Fitting a helical minibinder to an Actinomyces glutaredoxin

How does a protein grip a surface that offers so few side chains to hold? At this site on a glutaredoxin from Actinomyces, glycines and alanines left stretches of backbone exposed, with phenylalanines and positively charged residues close by. A binder had to deal with flat, oily and charged surface all within one small patch.

The target sequence was: MVVVYGRPGCGACFATKRALTARGVDFAWRDISADPAAARKAKEIAGRLGERSLPIVTTDRDAWAGFRKDRIGALPPDVGGRSRPAATPTREFAMSPGM

The starting design, a minibinder of 78 residues, was: SLEKEKIKKFLDAAYEEIKKYSPKKAENFKDFFNQLYKQAESISEAYEDVVAVFAGQYDDPGAKKVVERFKKIYKKLA

Computed backbone of the complex, before any changes:
Amino acid sequence: MVVVYGRPGCGACFATKRALTARGVDFAWRDISADPAAARKAKEIAGRLGERSLPIVTTDRDAWAGFRKDRIGALPPDVGGRSRPAATPTREFAMSPGM
Amino acid sequence: SLEKEKIKKFLDAAYEEIKKYSPKKAENFKDFFNQLYKQAESISEAYEDVVAVFAGQYDDPGAKKVVERFKKIYKKLA
């Protein structure tokens, strides 16, 4: 399960979602500006990584900060699976048709 | 290397164009540009990524002029 924590307008966040979509990797988007629990989780992970840049990206086995083409390209094709939160994914719907 | 120098010159100039367009919005691209400085392997890759990410988020007339300036900068350096 891949989760992307970030905020609308963040260029690295947009680039990350675009690259994951291009690879066919399913992911959940967590908007840290709109979801205090997502913000706390992202801050906790960033602290463990020693990083401050967005997005914070987690998989089942790894985590990183920022737009990392090397990490995205290294993901196995079957990673990501069904991982969406229960919330209505208006922005995610708009992103899905872009591929 | 010569390619890394071209990438750096392109990214420096492109980021300045975003800052002229909107200093506030440019902050949203700082981490993205920092990663391109580290990761981009060619000036064409850097150009394509900058255009795709910026134009994917802004399409007002001012933003369209910024994209045209990216193109001019790229043509000069490539």

All structures and binding changes here came from a model's assessment of each predicted interface, and none was measured.

The binder began with two helices against the target. From helix 2, N28 met target G9 and G11, F29 touched G11, F32 lay across G11, A12, A15 and F67, and Q39 hydrogen-bonded to the backbone of F67 and K69. From helix 3, E45 and D49 formed salt bridges with target K69, A52 rested on R18, V53 covered G11, F14 and A15, and Q57 leaned on F14. A script made each mutant from the best binder so far, which I will call the template.

The first mutant, D31F, showed greatly reduced predicted binding. The aspartate, on helix 2, had only grazed target S53 and L54, and with phenylalanine there the binder could not be placed reliably. A large ring may have been hard to accommodate at this edge, though such faint contacts did not explain the size of the loss.

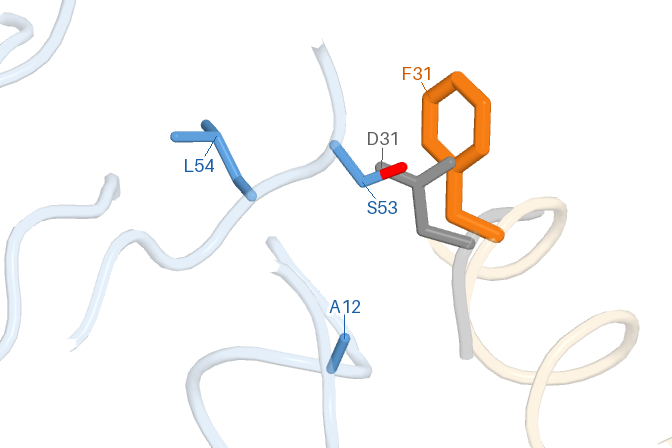
D31F, with the old side chain in gray, the new one in orange, and target A12, S53 and L54 in blue. Throughout, dashed lines are the polar contacts of just the one model drawn; the text counts only contacts that most of the models share.

F32Y rendered the binder less sticky in the prediction. Tyrosine covered the same target residues as phenylalanine, G11, A12, A15 and F67, so the contacts gave no clear reason. An added hydroxyl may have carried some cost on that nonpolar surface.

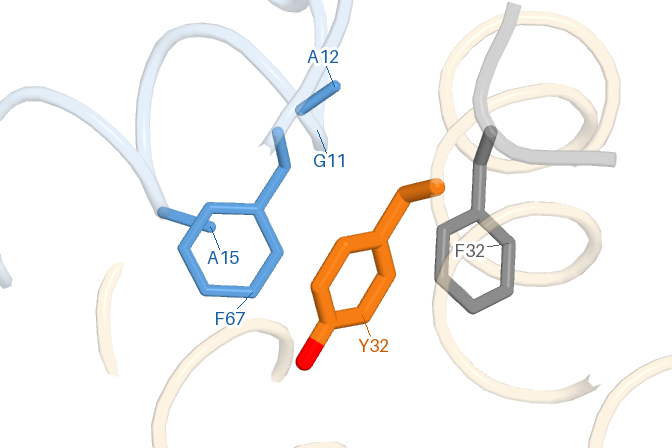
F32Y against target G11, A12, A15 and F67.

D31S was classed as neutral for predicted affinity, and the template stayed. Serine brushed target A12 and L54 in place of S53 and L54, while binder Q35 picked up target G66 and a hydrogen bond to the backbone of F67. Position 31 apparently did not need its charge.

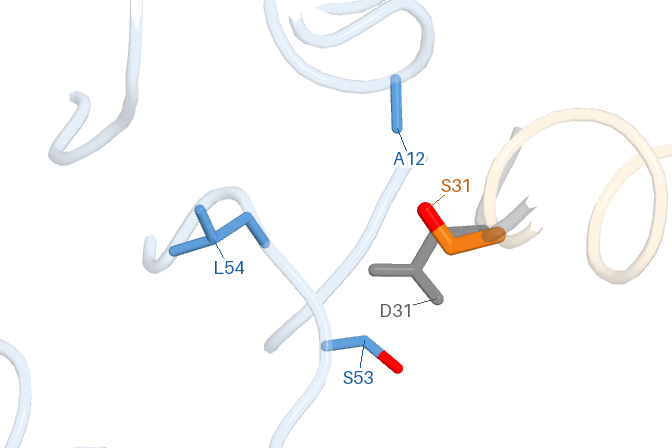
D31S near target A12, S53 and L54.

The double mutant V53T and Q57M showed improved predicted binding and became the template. On helix 3, threonine kept only target G11 of valine's partners, while methionine reached beyond glutamine's F14 to G9 and G11. Binder N28 also gained a hydrogen bond to the backbone of target G9. A flexible, nonpolar methionine plausibly suited the flat glycine surface, but the substitutions arrived together and this mutant could not divide the credit.

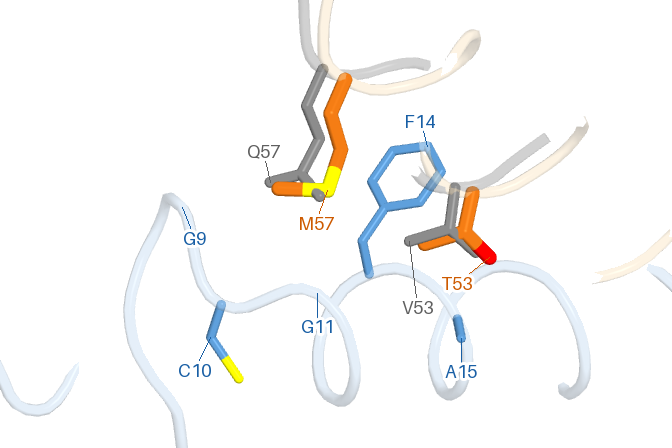
V53T and Q57M with target G9, C10, G11, F14 and A15.

F32I with G56L made the modelled binder far less sticky. F32 had spanned target G11, A12, A15 and F67, and G56 had just skimmed target F14, but the mutant found no dependable placement. Either losing a flat ring or adding bulk at a glycine could have spoiled the fit.

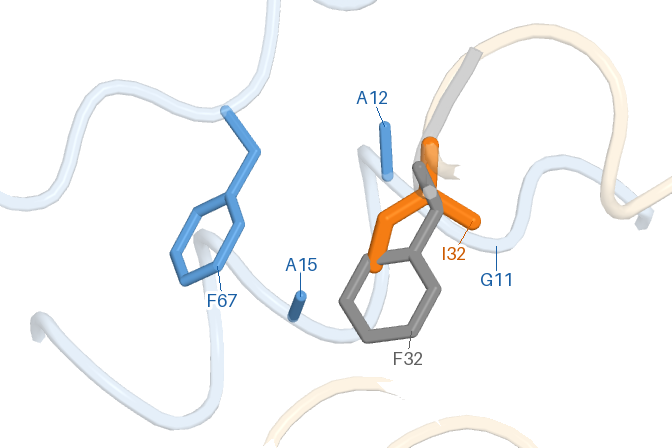
F32I beside target G11, A12, A15 and F67.

F32M with E45H was computed to be strongly affinity-reducing. The ring on the target's glycine and alanine patch and the acid paired with target K69 were both gone, and no trustworthy complex emerged. Methionine lacks a flat face and histidine a negative charge, so either change might have been responsible.

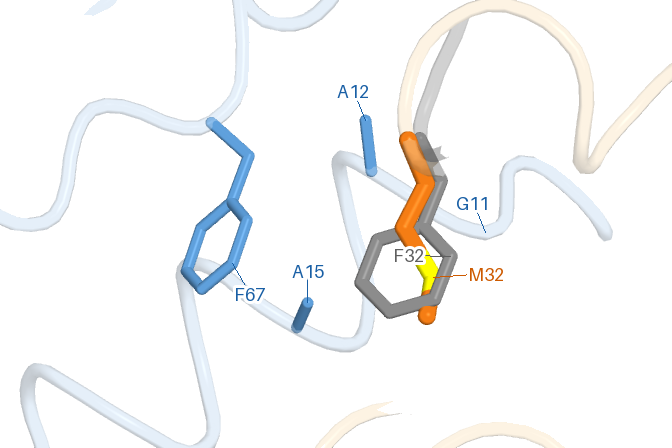
F32M, with the mutant laid onto the earlier design's pose, by target G11, A12, A15 and F67.

The mutant carrying F32Y and E45Q showed reduced predicted binding. Tyrosine kept the ring's partners, whereas glutamine gave up the salt bridge and scarcely reached target K69. The lost charge was a reasonable suspect, but F32Y alone had already hurt the starting design.

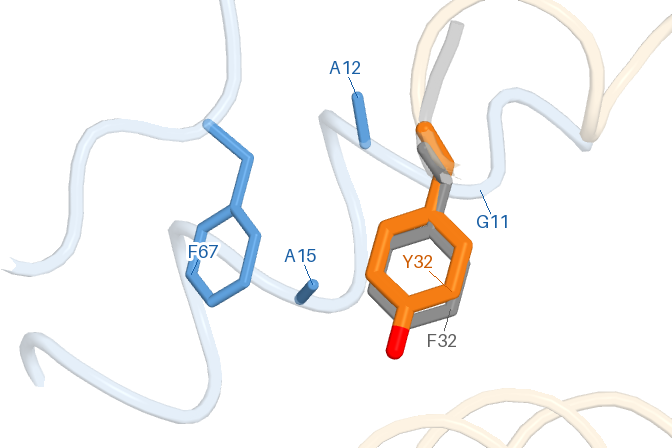
F32Y among target G11, A12, A15 and F67.

A52L rendered the binder stickier in the model, and it was carried forward with T53 and M57. Leucine rested against target R18, just as alanine had. Arginine has a run of methylene groups beneath its charged tip, and my inference is that the larger side chain covered more of them.

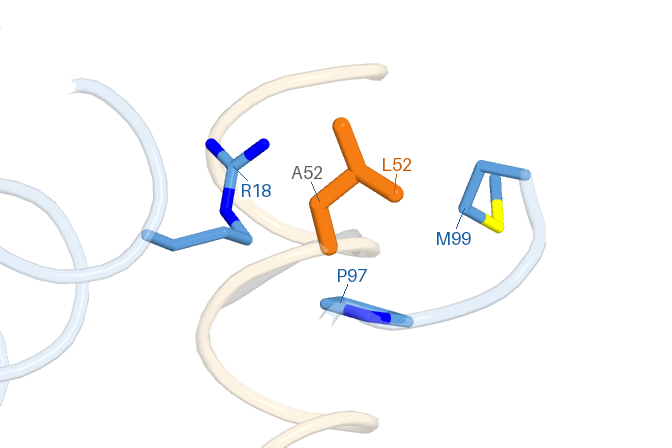
A52L, with the old binder laid onto the new pose, near target R18, P97 and M99.

V51T with G56Y was classed as sharply reducing predicted affinity. Position 51 made no consistent target contact before or after. Where G56 had skimmed target F14, tyrosine now met the target's I32, A39, A42 and K43, with a backbone hydrogen bond to its R7. The binder had docked differently, perhaps because the original arrangement left little room at position 56.

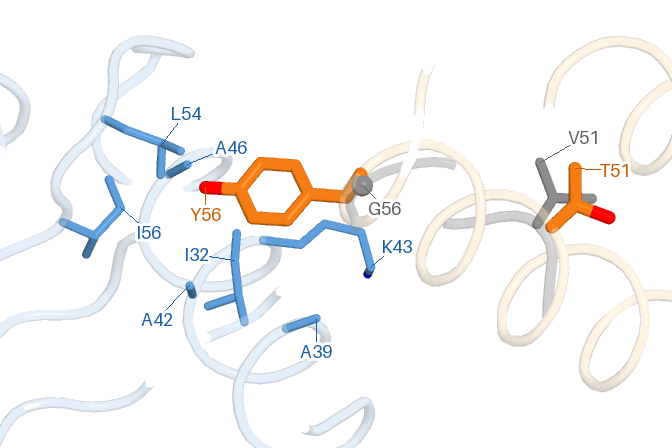
G56Y and V51T, with the old binder laid onto the new pose, and target I32, A39, A42, K43, A46, L54 and I56.

The D49E mutant showed weaker predicted binding. Aspartate had lain against target K69 and paired with its charge. Glutamate kept that salt bridge, added another to R18 and touched F67, while binder Q35 reached target G66. These gains did not explain the result, a useful warning against judging a design by its salt bridges.

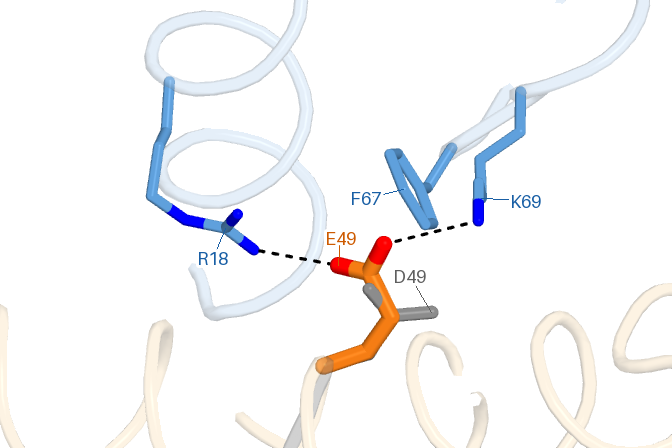
D49E, with the old binder laid onto the new pose, by target R18, F67 and K69.

N28Q with D49F left the binder less sticky, as computed. Glutamine preserved the main-chain hydrogen bond with target G11 but lost asparagine's bond to the backbone of G9, possibly because its amide sat farther out. Phenylalanine touched target F67 and K69 without a salt bridge, although binder E41 now paired with that lysine. Neither substitution was tested alone, so the blame remained open.

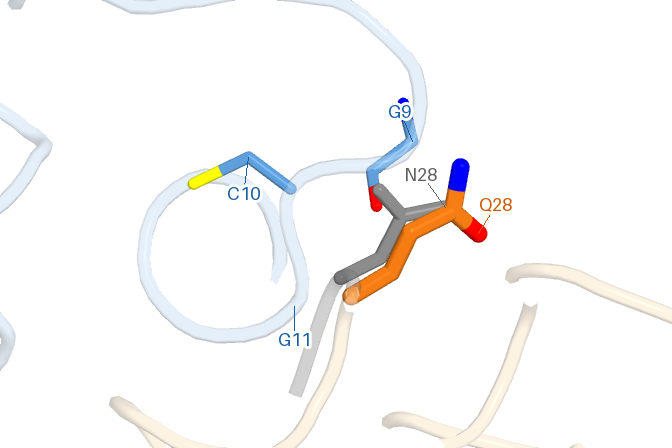
N28Q next to target G9, C10 and G11.

D49E with M57F was predicted to be strongly affinity-reducing. Glutamate still paired with target K69, and phenylalanine added target C10 and M99 to methionine's partners. On helix 2, however, F32 lost target G11 and L36 lost target F67. The rigid ring may have nudged that helix away, compounding the cost already seen for D49E.

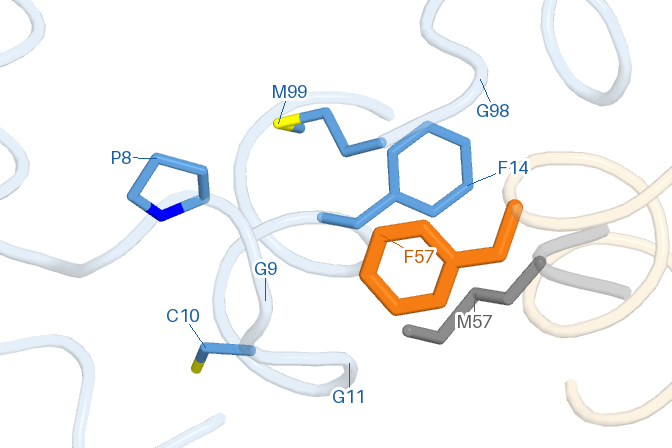
M57F with target P8, G9, C10, G11, F14, G98 and M99.

The M57V mutant showed reduced binding in the model. Valine still touched target G9 and F14 but missed G11, and binder N28 lost its hydrogen bond to G9. Binder L36 and D49 also lost packing against target F67 and K69, respectively. Being nonpolar seemed insufficient at position 57 without methionine's reach and flexibility.

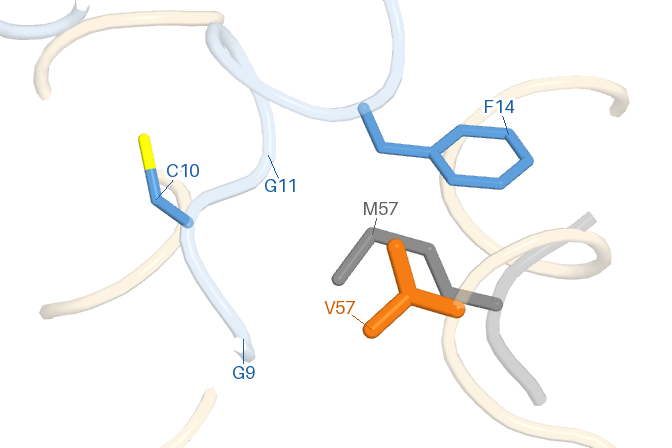
M57V beside target G9, C10, G11 and F14.

F32Y, tried alone on this template, made the binder about as sticky as before in the prediction, and was not kept. The ring's partners were again unchanged. Binder Q35 and Q39 gained contacts around target G66, F67 and K69, while binder D31, L36 and D49 each lost packing. These shifts may have balanced, and the hydroxyl's cost seemed to depend on the surrounding design.

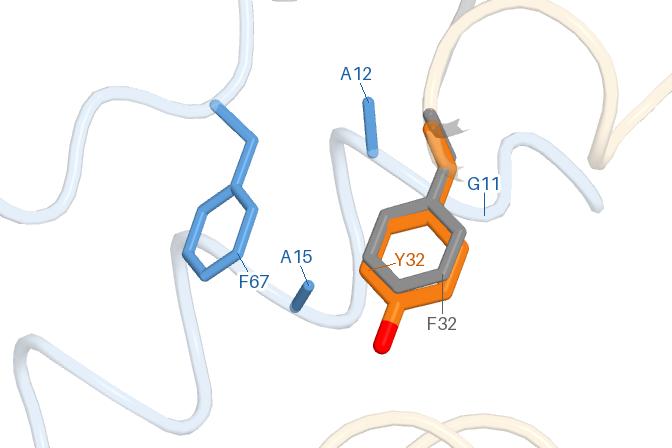
F32Y facing target G11, A12, A15 and F67.

E45Y was classed as greatly reducing predicted affinity. Glutamate had lain along target K69 and formed a salt bridge with it, and with tyrosine the model could not settle on a complex. This single substitution suggested that the charge pair mattered, although the ring's bulk could also have contributed.

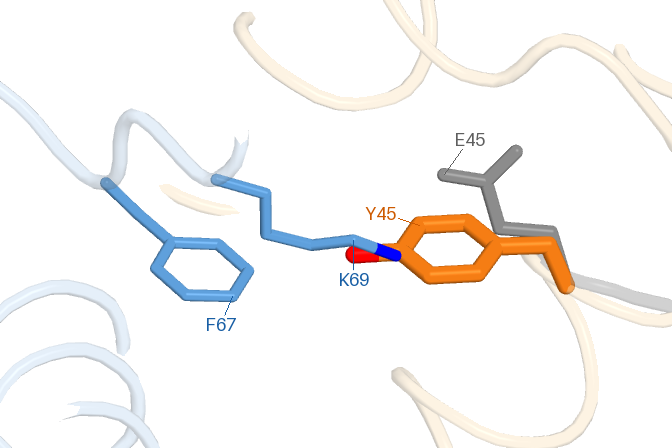
E45Y, with the mutant laid onto the earlier design's pose, near target F67 and K69.

The mutant combining D49E and M57Q showed reduced predicted binding. Glutamate bridged target R18 and K69, while glutamine fell back to F14 alone, giving up G9 and G11. Binder N28 again lost its hydrogen bond to G9. That fitted a role for methionine on the glycines, but D49E had been unfavorable by itself.

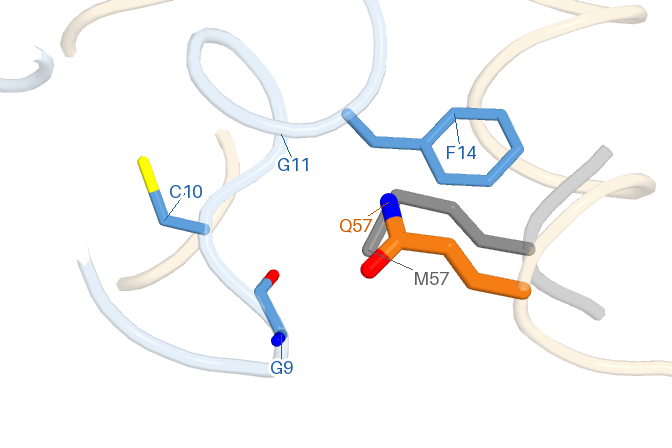
M57Q by target G9, C10, G11 and F14.

Q39M rendered the modelled binder far less sticky. Glutamine had hydrogen-bonded to the backbone of target F67, and the mutant had no reliable docking arrangement. Methionine is similar in size but its side chain cannot donate that bond, which pointed to the amide as the important feature.

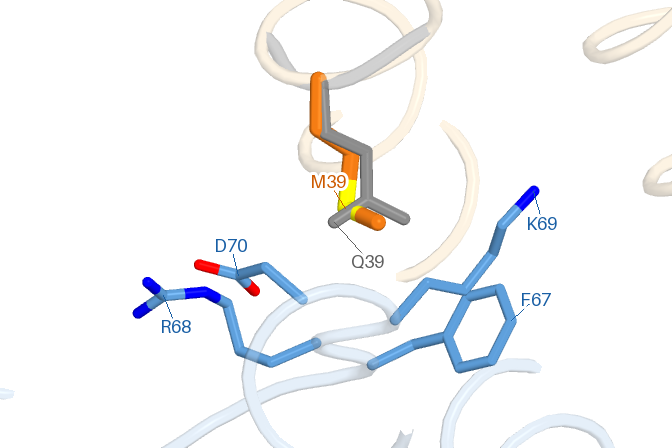
Q39M, with the mutant laid onto the earlier design's pose, beside target F67, R68, K69 and D70.

D49W was computed to be affinity-enhancing, and it joined the template. Tryptophan abandoned aspartate's salt bridge with target K69 and spread over A15, A19 and F67. Binder Q35 gained target G66 and a bond to the backbone of F67, and binder Q39 now also pressed against F67. The broad indole probably filled space above the small alanines, while binder E45 still answered the lysine's charge.

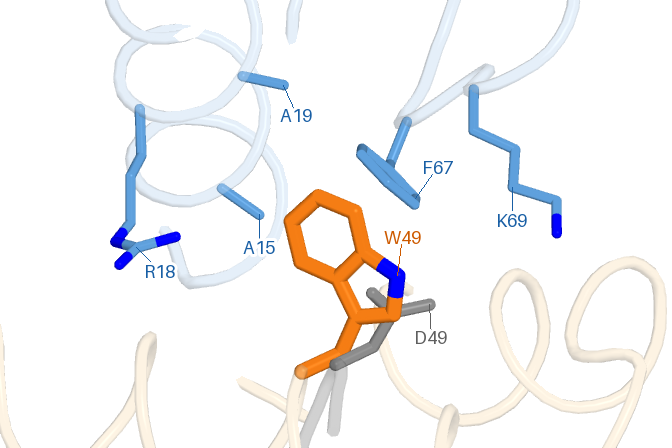
D49W with target A15, R18, A19, F67 and K69.

The mutant with N28D and W49E showed greatly reduced predicted binding. Aspartate lacks asparagine's side-chain donor, and the hydrogen bond to the backbone of target G9 disappeared. Glutamate traded tryptophan's cover of target A15 and A19 for salt bridges to R18 and K69. Binder T53 gained a bond to target R18, but binder Q39 lost its packing on F67 and K69 and a backbone bond to K69. Both substitutions could have contributed.

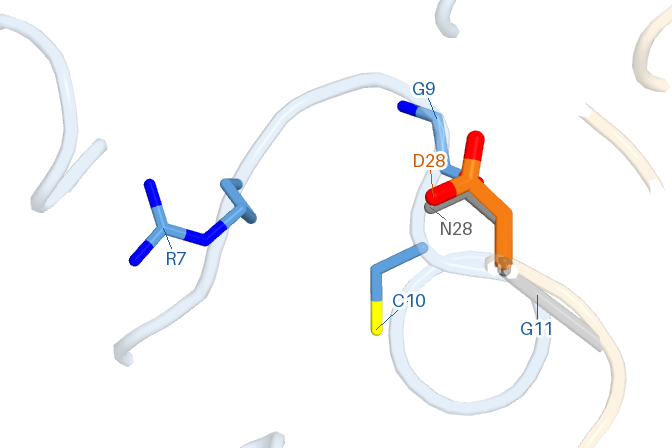
N28D near target R7, G9, C10 and G11.

The best design overall therefore carried D49W, A52L, V53T and Q57M. It had a confidently modelled interface, and its predicted binding was far better than that of the start.

Its sequence was: SLEKEKIKKFLDAAYEEIKKYSPKKAENFKDFFNQLYKQAESISEAYEWVVLTFAGMYDDPGAKKVVERFKKIYKKLA

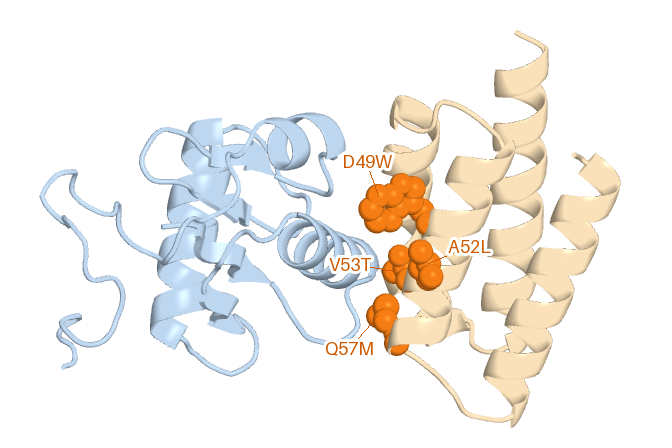
The whole final complex, with the target in pale blue, the binder in pale orange and the side chains that differ from the start as orange spheres.

So what did this target want from a binder? On helix 2, the predictions favored amides that could hydrogen-bond to exposed target backbone, with N28 at G9 and Q39 at F67 and K69, supported by binder Q35. Between them, they favored a flat aromatic ring at position 32 over target G11, A12, A15 and F67, where tyrosine at best matched phenylalanine.

On helix 3, they favored an acid at position 45 for target K69, followed by well-fitted nonpolar side chains: tryptophan at 49 over target A15, A19 and F67, leucine at 52 along R18, and flexible methionine at 57 across G9, G11 and F14. Threonine at 53 accompanied that methionine, though its own contribution was never isolated.

The predictions disfavored a bulky ring at binder position 31 or 45, loss of the amide at 39, glutamate at 49 and a short, branched residue at 57. Large residues at 56, nonaromatic residues at 32, phenylalanine at 57 and replacements for N28 also fared poorly, although they appeared only in double mutants. Overall, the favored binder kept its hydrogen bonds to the target backbone and its E45 salt bridge, and covered the target's small residues with nonpolar side chains of suitable shape.